User: The target is a carboxypeptidase regulatory-like domain-containing protein from an unclassified Roseateles.

Target sequence: MRQNAAILALALMPMTVHAKCGELTYLLEGQIEDRSGRPAAGALVGASWMEGGQPAGPAIAVADRAGRYRLSVQFRPNDDMPLQGEACADRLDRVGVVAYLGRQRSTPIQVSISGIRQQLPKLRIDGASVSP

Starting minibinder: MTIEEFIKEVVKLLRKEKPKEIAVEKVKEFKKEYKKYFKEFSDEQLQAILEIYIDLTEMMLAEQ

Folding the sequences together gives this model.
């Protein structure tokens, strides 16, 4: 009983379960132009990011008639909830972004993210896709 | 199934081949099965979505 009670007590010790940080929604906005500098209405834009060392996304949006878009990125932090009211440390820090209009695309770029709502650099559809 | 999951399955299938050359046919096959989720996109747009996924996944992995 005493040896079994010691083993049982170790087995019954509660594991500390840390709550995971909740999902964060980022709103990324911008404009897309065609080669001539006109709005790229109907262009598709995508943004991808890293979560816990793995590619995540893409989030996809369609540009409106003014060439404007809004991407909603739902970022899942890969850390436990900090103690005593501190904010979660893991955050969206960078996205890769590309836009397509038909068979043409923008040059893919990486953009640093510094807030929950952010304007991305203007994208220009100026190259052919790499498809044959 | 989400569009992200759909794209991941298509990319997985096509990584054994030249995905940009045959992806249109595979997108058409997947669209037929999941037409409710993709009615708002033309076949050309679905191809572009696949290409976005490939482009950005390659970019993200190259940065490691």
């Amino acid at each position: 009983m005493r040896q079994n009670a010691a083993i049982l007590a170790l087995a019954l010790m509660p594991m500390t379960v840390h709550a995971k940080c909740g999902e964060l929604t980022y709103l990324l906005e911008g404009q897309i132009e065609d080669r001539s500098g006109r709005p790229a209405a109907g262009a598709l834009v995508g943004a991808s990011w890293m979560e816990g060392g793995q590619p995540a996304g893409p989030a996809i949006a369609v540009a409106d008639r003014a060439g404007r878009y809004r991407l909603s990125v739902q970022f899942r932090p890969n850390d436990d909830m900090p103690l005593q009211g501190e904010a979660c440390a893991d955050r969206l820090d960078r996205v890769g972004v590309v836009a397509y209009l038909g068979r043409q695309r923008s040059t893919p770029i990486q953009v640093s993210i510094s807030g929950i709502r952010q304007q991305l650099p203007k994208l220009r559809i100026d190259g052919a896709s790499v498809s044959p | 199934m989400t569009i992200e999951e759909f794209i991941k399955e298509v990319v997985k299938l096509l990584r054994k081949e030249k995905p940009k050359e045959i992806a249109v046919e595979k997108v058409k096959e997947f669209k037929k099965e999941y037409k409710k989720y993709f009615k708002e996109f033309s076949d050309e747009q679905l191809q572009a979505i696949l290409e976005i996924y490939i482009d950005l996944t390659e970019m993200m992995l190259a940065e490691q």

Advisor: All structures and binding changes here are computed predictions, not measurements.

User: Characterise the binding outcome of A48V with L56F.

Advisor: Predicted binding is severely impaired, so the starting design remains the parent sequence. In the binder's third helix, Ala48 rests against target Tyr100, while Leu56 fits against target strand residues Ala47, Ser48 and Gly96 to Val98. The mutant has no reliable bound structure. Both substitutions add bulk, which suggests crowding, though neither is isolated.

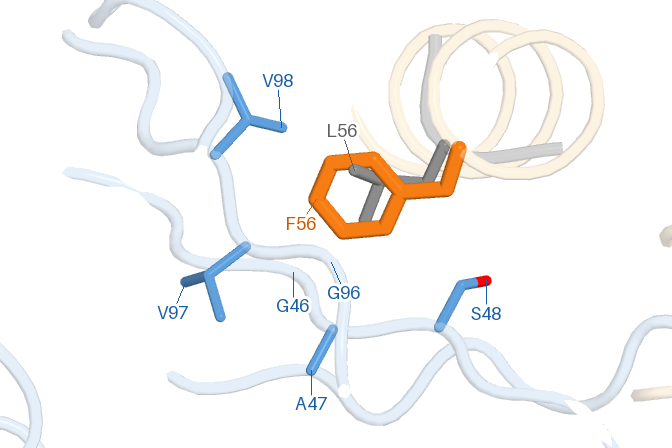
L56F near target Ser48, Gly96 and Val98, with the old side chain gray, the new one orange and target residues blue. Here and below, any dashes link polar atoms that lie close in one sampled model; some don't hold up in repeat predictions, and the text doesn't count them.

User: Before I order K20L, I52F and M60V together, do they hurt binding?

Advisor: Yes, predicted binding suffers badly, and they are dropped. Binder Lys20 only grazes the target's tail, but Ile52 covers a hydrophobic patch including target Leu44, Val98 and Tyr100, and Met60 reaches target Trp49 and Met50. The mutant cannot be placed confidently. Phenylalanine may be too bulky, or valine too short.

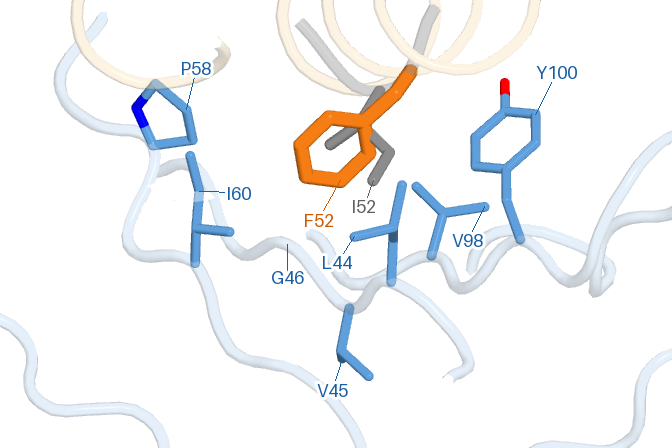
I52F among target Leu44, Pro58, Ile60, Val98 and Tyr100.

User: If we make E63Y and Q64H, do we lose affinity?

Advisor: No, predicted affinity is kept, but without a gain the parent sequence stays. Binder Tyr63 lies against target Gln110 as the glutamate does. His64 gives up the glutamine's contact with target Met50 and its hydrogen bond to the Gly53 backbone, so the binder's tip appears tolerant.

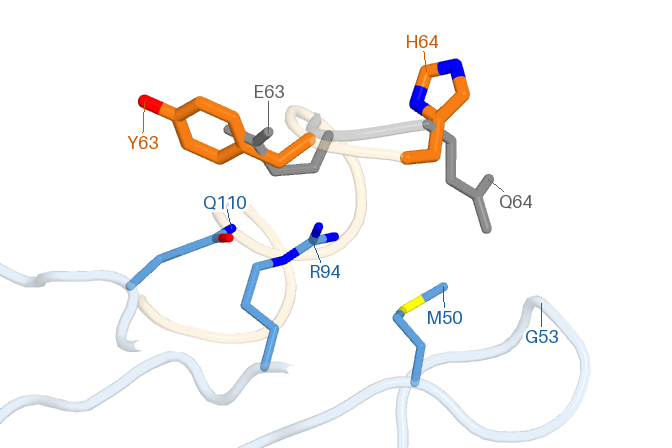
E63Y and Q64H with target Met50, Gly53, Arg94 and Gln110.

User: Characterise the binding outcome of F41L, Y53Q and L61D.

Advisor: Modelled binding is impaired, and the parent sequence stands. Binder Gln53 keeps the tyrosine's contact with target Pro58, but Leu41 loses target Leu44, and both Asp61 and Thr57 lose target Pro55. The missing nonpolar contact plausibly outweighs a new salt bridge from binder Glu63 to target Arg94.

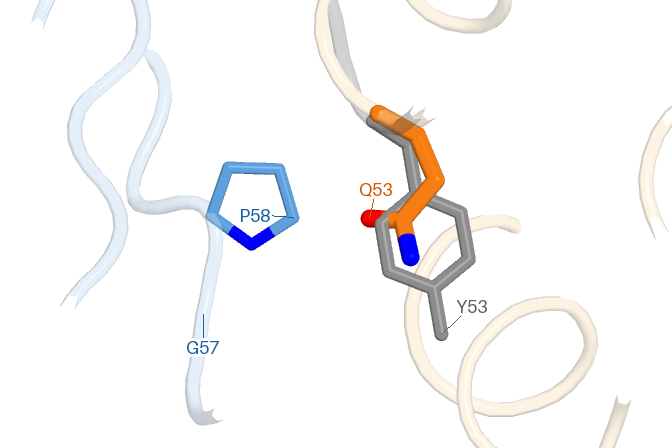
Y53Q beside target Gly57 and Pro58.

User: Before K18F, E51R and Y53R go on the order sheet, do they hurt binding?

Advisor: No, they are predicted to help, and this mutant becomes the parent sequence. The binder shifts and engages the target's N-terminal segment, with the previously free position 18 now touching target Ala9. Binder Arg53 keeps target Pro58 and hydrogen-bonds to the backbone of target Ala11, Met13 and Gly57. Arg51 stays on target Tyr100 and trades a hydrogen bond to Ser131 for contact with Val130, despite nearing the like-charged target Arg103. No single substitution can take the credit.

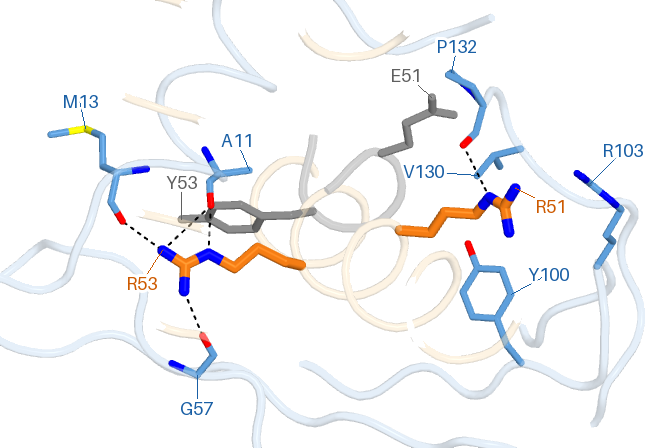
E51R and Y53R, with the old binder laid onto the new pose, near target Ala11, Met13, Gly57, Tyr100 and Arg103.

User: If we make F30G, L56A and M60Q, does affinity fall?

Advisor: No, computed affinity holds about level, and the parent sequence is retained. Binder Gly30 loses the phenylalanine's contact with target Leu12, and Ala56 keeps only target Ser48 and Gly96 from the leucine's site. As the binder shifts, Gln60 hydrogen-bonds to the backbone of target Val95 and Gly96, and Phe41 and Ile52 meet target Ile60. These gains may offset the losses.

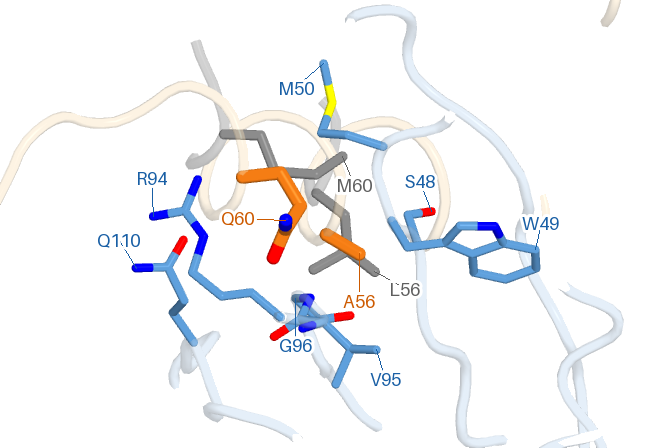
M60Q and L56A near target Ser48, Trp49, Val95 and Gly96.

User: Characterise binding with D55Y, E58S and M59E.

Advisor: It is predicted to be greatly impaired, so none is kept. In the parent sequence, Asp55 hydrogen-bonds to target Tyr100 and pairs with target Arg105, Met59 lies along target Pro108 to Gln110, and Glu58 hardly reaches the target. No dependable complex emerges for the mutant. Removing the salt bridge and putting a charge in the methionine's place are both plausible causes.

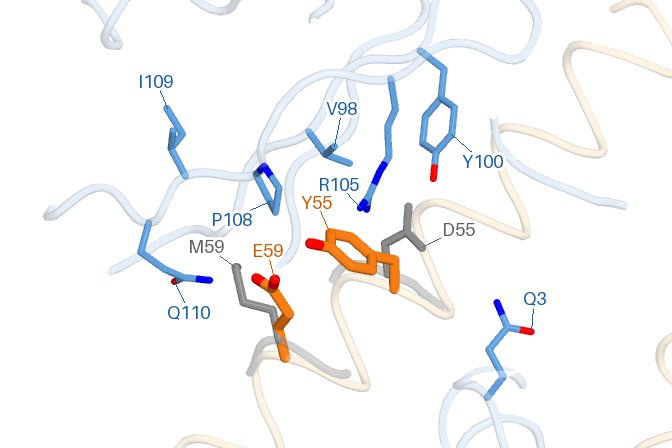
D55Y and M59E near target Tyr100, Arg105, Pro108 and Gln110.

User: Before I order E29K, D55E and M60Q, will they hurt binding?

Advisor: Yes, modelled binding suffers heavily, and the parent sequence stays. Binder Lys29 loses the glutamate's contact with target Pro14. Yet Glu55 keeps the bonds to target Tyr100 and Arg105, and Gln60, though it leaves target Pro55, holds Trp49 and Met50 and hydrogen-bonds to the Ser48 backbone. The contacts do not explain so large a drop, and M60Q also appears in a neutral mutant.

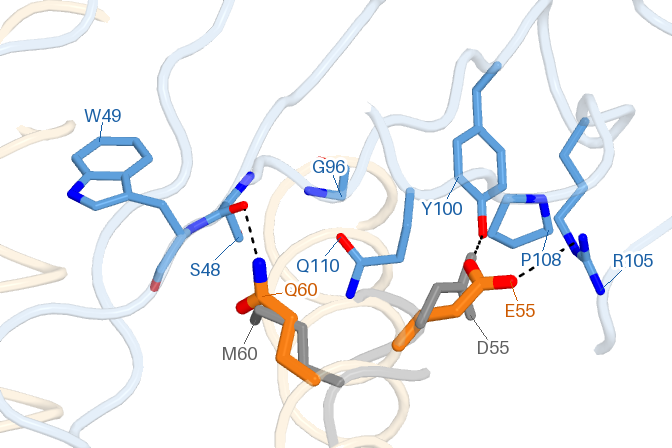
M60Q and D55E with target Ser48, Trp49, Tyr100 and Arg105.

User: If we make F6M, I22L and E58R, do we lose affinity?

Advisor: No, we gain predicted affinity, and this becomes the parent sequence. Binder Arg58 now meets target Pro132, which position 6 releases, and Leu22 brushes target Gln54. The binder shifts, losing contact with target Met1 and Leu8, while its Gln45 and Ala48 settle on target Leu44 and its Phe18 on target Gln54. The benefit may come from this reseating.

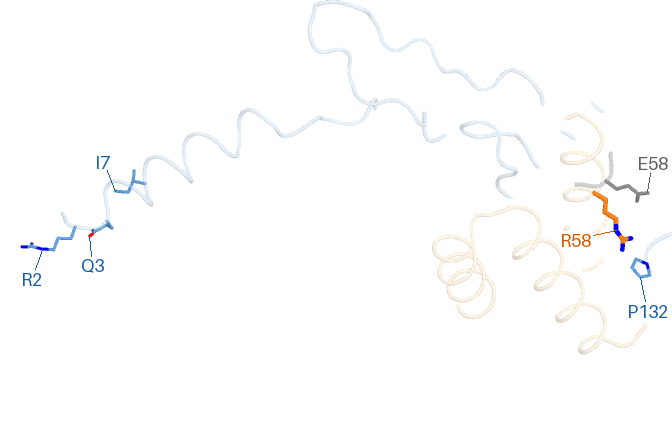
E58R with target Arg2, Gln3, Ile7 and Pro132.

User: Characterise the binding outcome of F18L, F41L and I52M.

Advisor: Computed binding is strongly impaired, and the mutant is set aside. Binder Leu18 still touches target Gln54, while Leu41 loses already faint contacts. Met52 keeps much of the isoleucine's patch but misses target Pro58 and Ile60, and binder Gln45 and Ala48 leave target Leu44. Branched isoleucine may fill this surface better than flexible methionine, though the other substitutions could contribute.

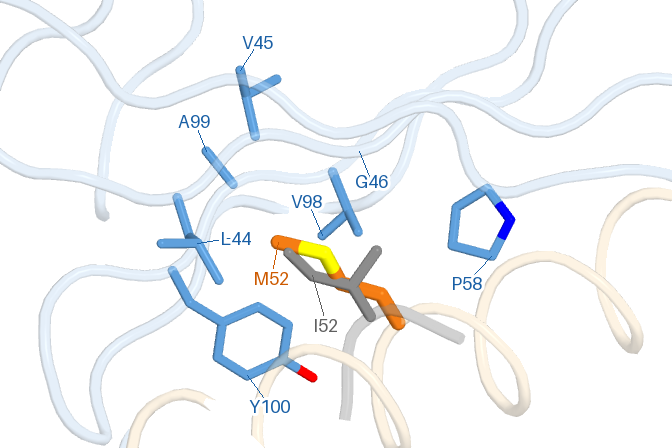
I52M among target Leu44, Gly46, Pro58, Val98 and Tyr100.

User: Before I put down Q45E, R51A and L56Y, do they hurt binding?

Advisor: Yes, binding is expected to suffer greatly, so the parent sequence is unchanged. There, binder Gln45 touches target Leu44, Arg51 leans on target Tyr100, and Leu56 sits over target Gly46 and Gly96. The mutant finds no convincing placement. As with L56F, an aromatic ring may not fit so close to the target's backbone, although neither substitution is made alone.

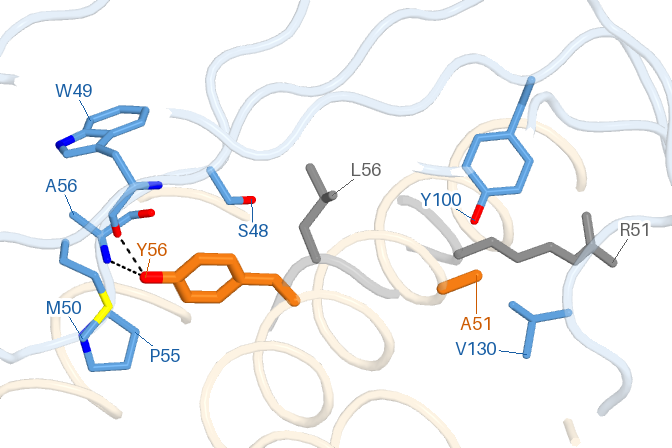
L56Y and R51A with target Ser48, Trp49, Pro55 and Tyr100.

User: Do K36E and R53Y cost us affinity?

Advisor: No, predicted affinity rises, and both enter the parent sequence. Binder position 36 has no stable target contact either way. By now Arg53 has lost its backbone hydrogen bonds and only touches target Pro58, as does the restored tyrosine, whose ring suits proline. In the binder's first helix, Glu4 gains target Ala61 and a hydrogen bond to the Val62 backbone, and Ile7 gains target Ile60. That may outweigh losses elsewhere, such as binder Phe18 leaving target Gln54.

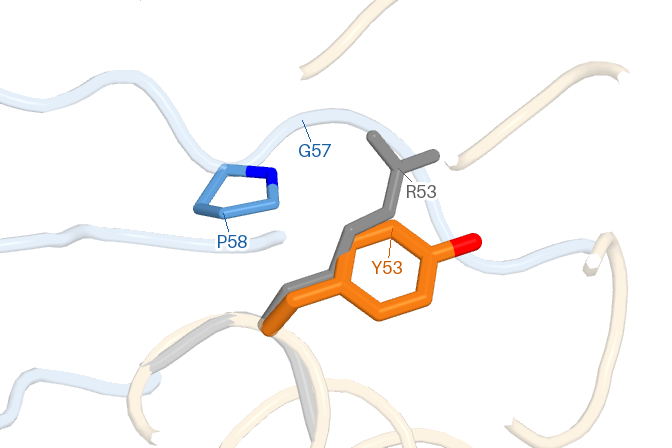
R53Y beside target Gly57 and Pro58.

User: Characterise binding with E4Q, R51K and D55N.

Advisor: Predicted binding is impaired, and these are not carried forward. Binder Lys51 still meets target Tyr100. Asn55 keeps the hydrogen bond to that tyrosine but, being neutral, loses the salt bridge to target Arg105. Gln4 lets go of target Ala61 and Val62, and binder Ile7, Val11 and Arg15 also lose contacts. Either the missing charge pair or the looser first helix could be responsible.

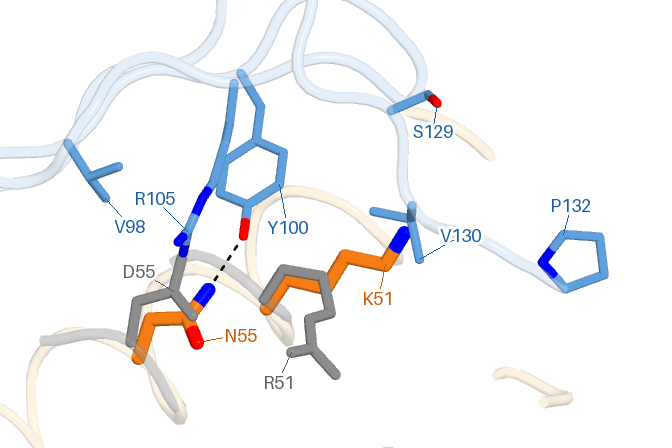
R51K and D55N near target Val98, Tyr100 and Arg105.

User: Before I order M6A, R51N and E63Q, do they hurt binding?

Advisor: No, they are predicted to be essentially neutral, and the parent sequence stays. Binder position 6 remains off the interface, and Asn51 still touches target Tyr100. Gln63 keeps the hydrogen bond to target Gln110 without the salt bridge to Arg94. Binder Glu4 also loses its contacts while Ile49 gains target Ile60, so neither that bridge nor the Glu4 contacts seem essential.

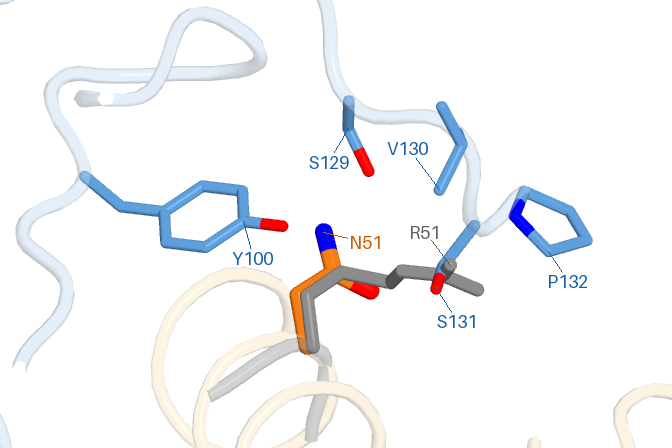
R51N with target Tyr100 and Ser129 to Pro132.

User: If we make E4L, I52M and M59S, do we lose affinity?

Advisor: Yes, modelled affinity falls, so we keep the parent sequence. Binder Leu4 loses target Ala61 and Val62, and Met52 again misses target Pro58 and Ile60. Ser59 hydrogen-bonds to target Gln110 but gives up the methionine's packing against Gly96, Pro108 and Ile109. Reduced nonpolar coverage is a likely explanation.

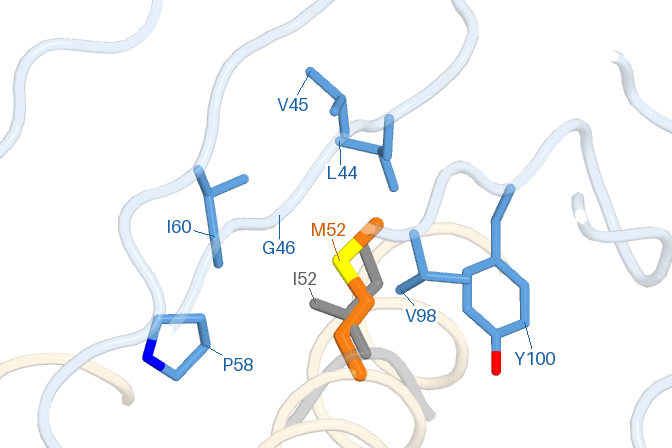
I52M near target Leu44, Pro58, Ile60 and Tyr100.

User: Characterise the binding outcome of R51K, I52A and M59I.

Advisor: Predicted binding is severely impaired, and the parent sequence stands. There, binder Arg51 touches target Tyr100, Ile52 spans the patch from target Leu44 to Pro58, and Met59 reaches target Pro108 to Gln110. The mutant has no trustworthy bound arrangement. Alanine probably leaves the patch underfilled, and isoleucine may lack methionine's reach, but their effects cannot be separated.

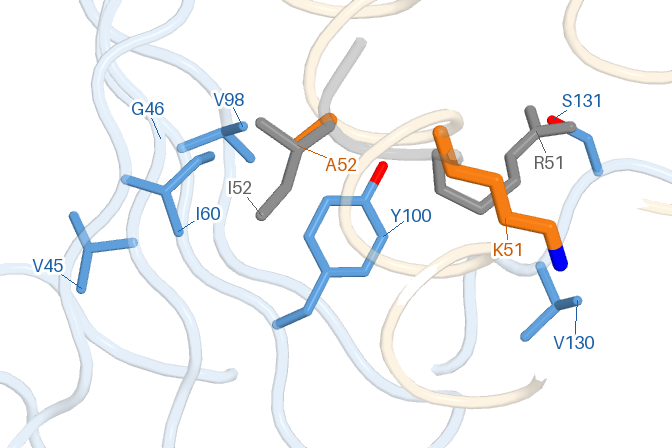
I52A and R51K with target Gly46, Ile60, Val98 and Tyr100.

User: Which design is best overall, and what does this target want?

Advisor: The best carries F6M, K18F, I22L, K36E, E51R and E58R, with Tyr53 restored. It is predicted to bind far better than the start, with a confidently modelled interface.

Final sequence: MTIEEMIKEVVKLLRKEFPKELAVEKVKEFKKEYKEYFKEFSDEQLQAILRIYIDLTRMMLAEQ

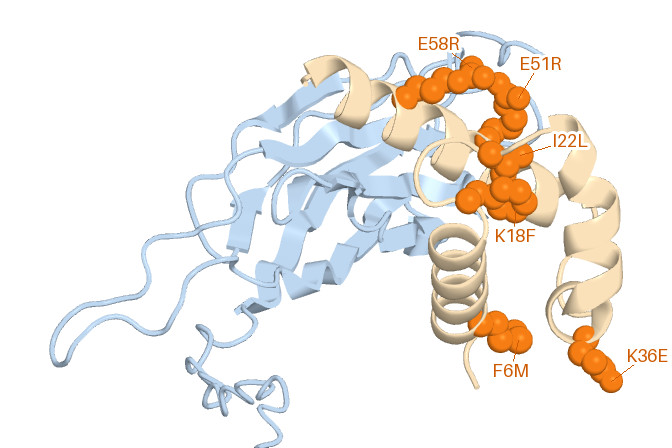
The final complex, with the target pale blue, the binder pale orange and side chains that differ from the start as orange spheres.

The predictions favor a helix laying nonpolar side chains across the target's strands. Binder Ile52 covers target Leu44, Pro58, Ile60, Val98 and Tyr100, and Leu56 fits over target Gly46 and Gly96. Long, flexible Met59 and Met60 reach the target's Pro108 and Trp49 regions. Beside them, the predictions favor binder Asp55 bonded to target Tyr100 and Arg105, Tyr53 on target Pro58, and support from the first helix. Binder positions 51, 63 and 64 appear more forgiving.

The modelled gains all leave positions 52, 55, 56, 59 and 60 intact and alter their surroundings. The predictions disfavor aromatics at 52 or 56, methionine or alanine at 52, and replacing Asp55 or Met59, although each warning rests on substitutions made in combination.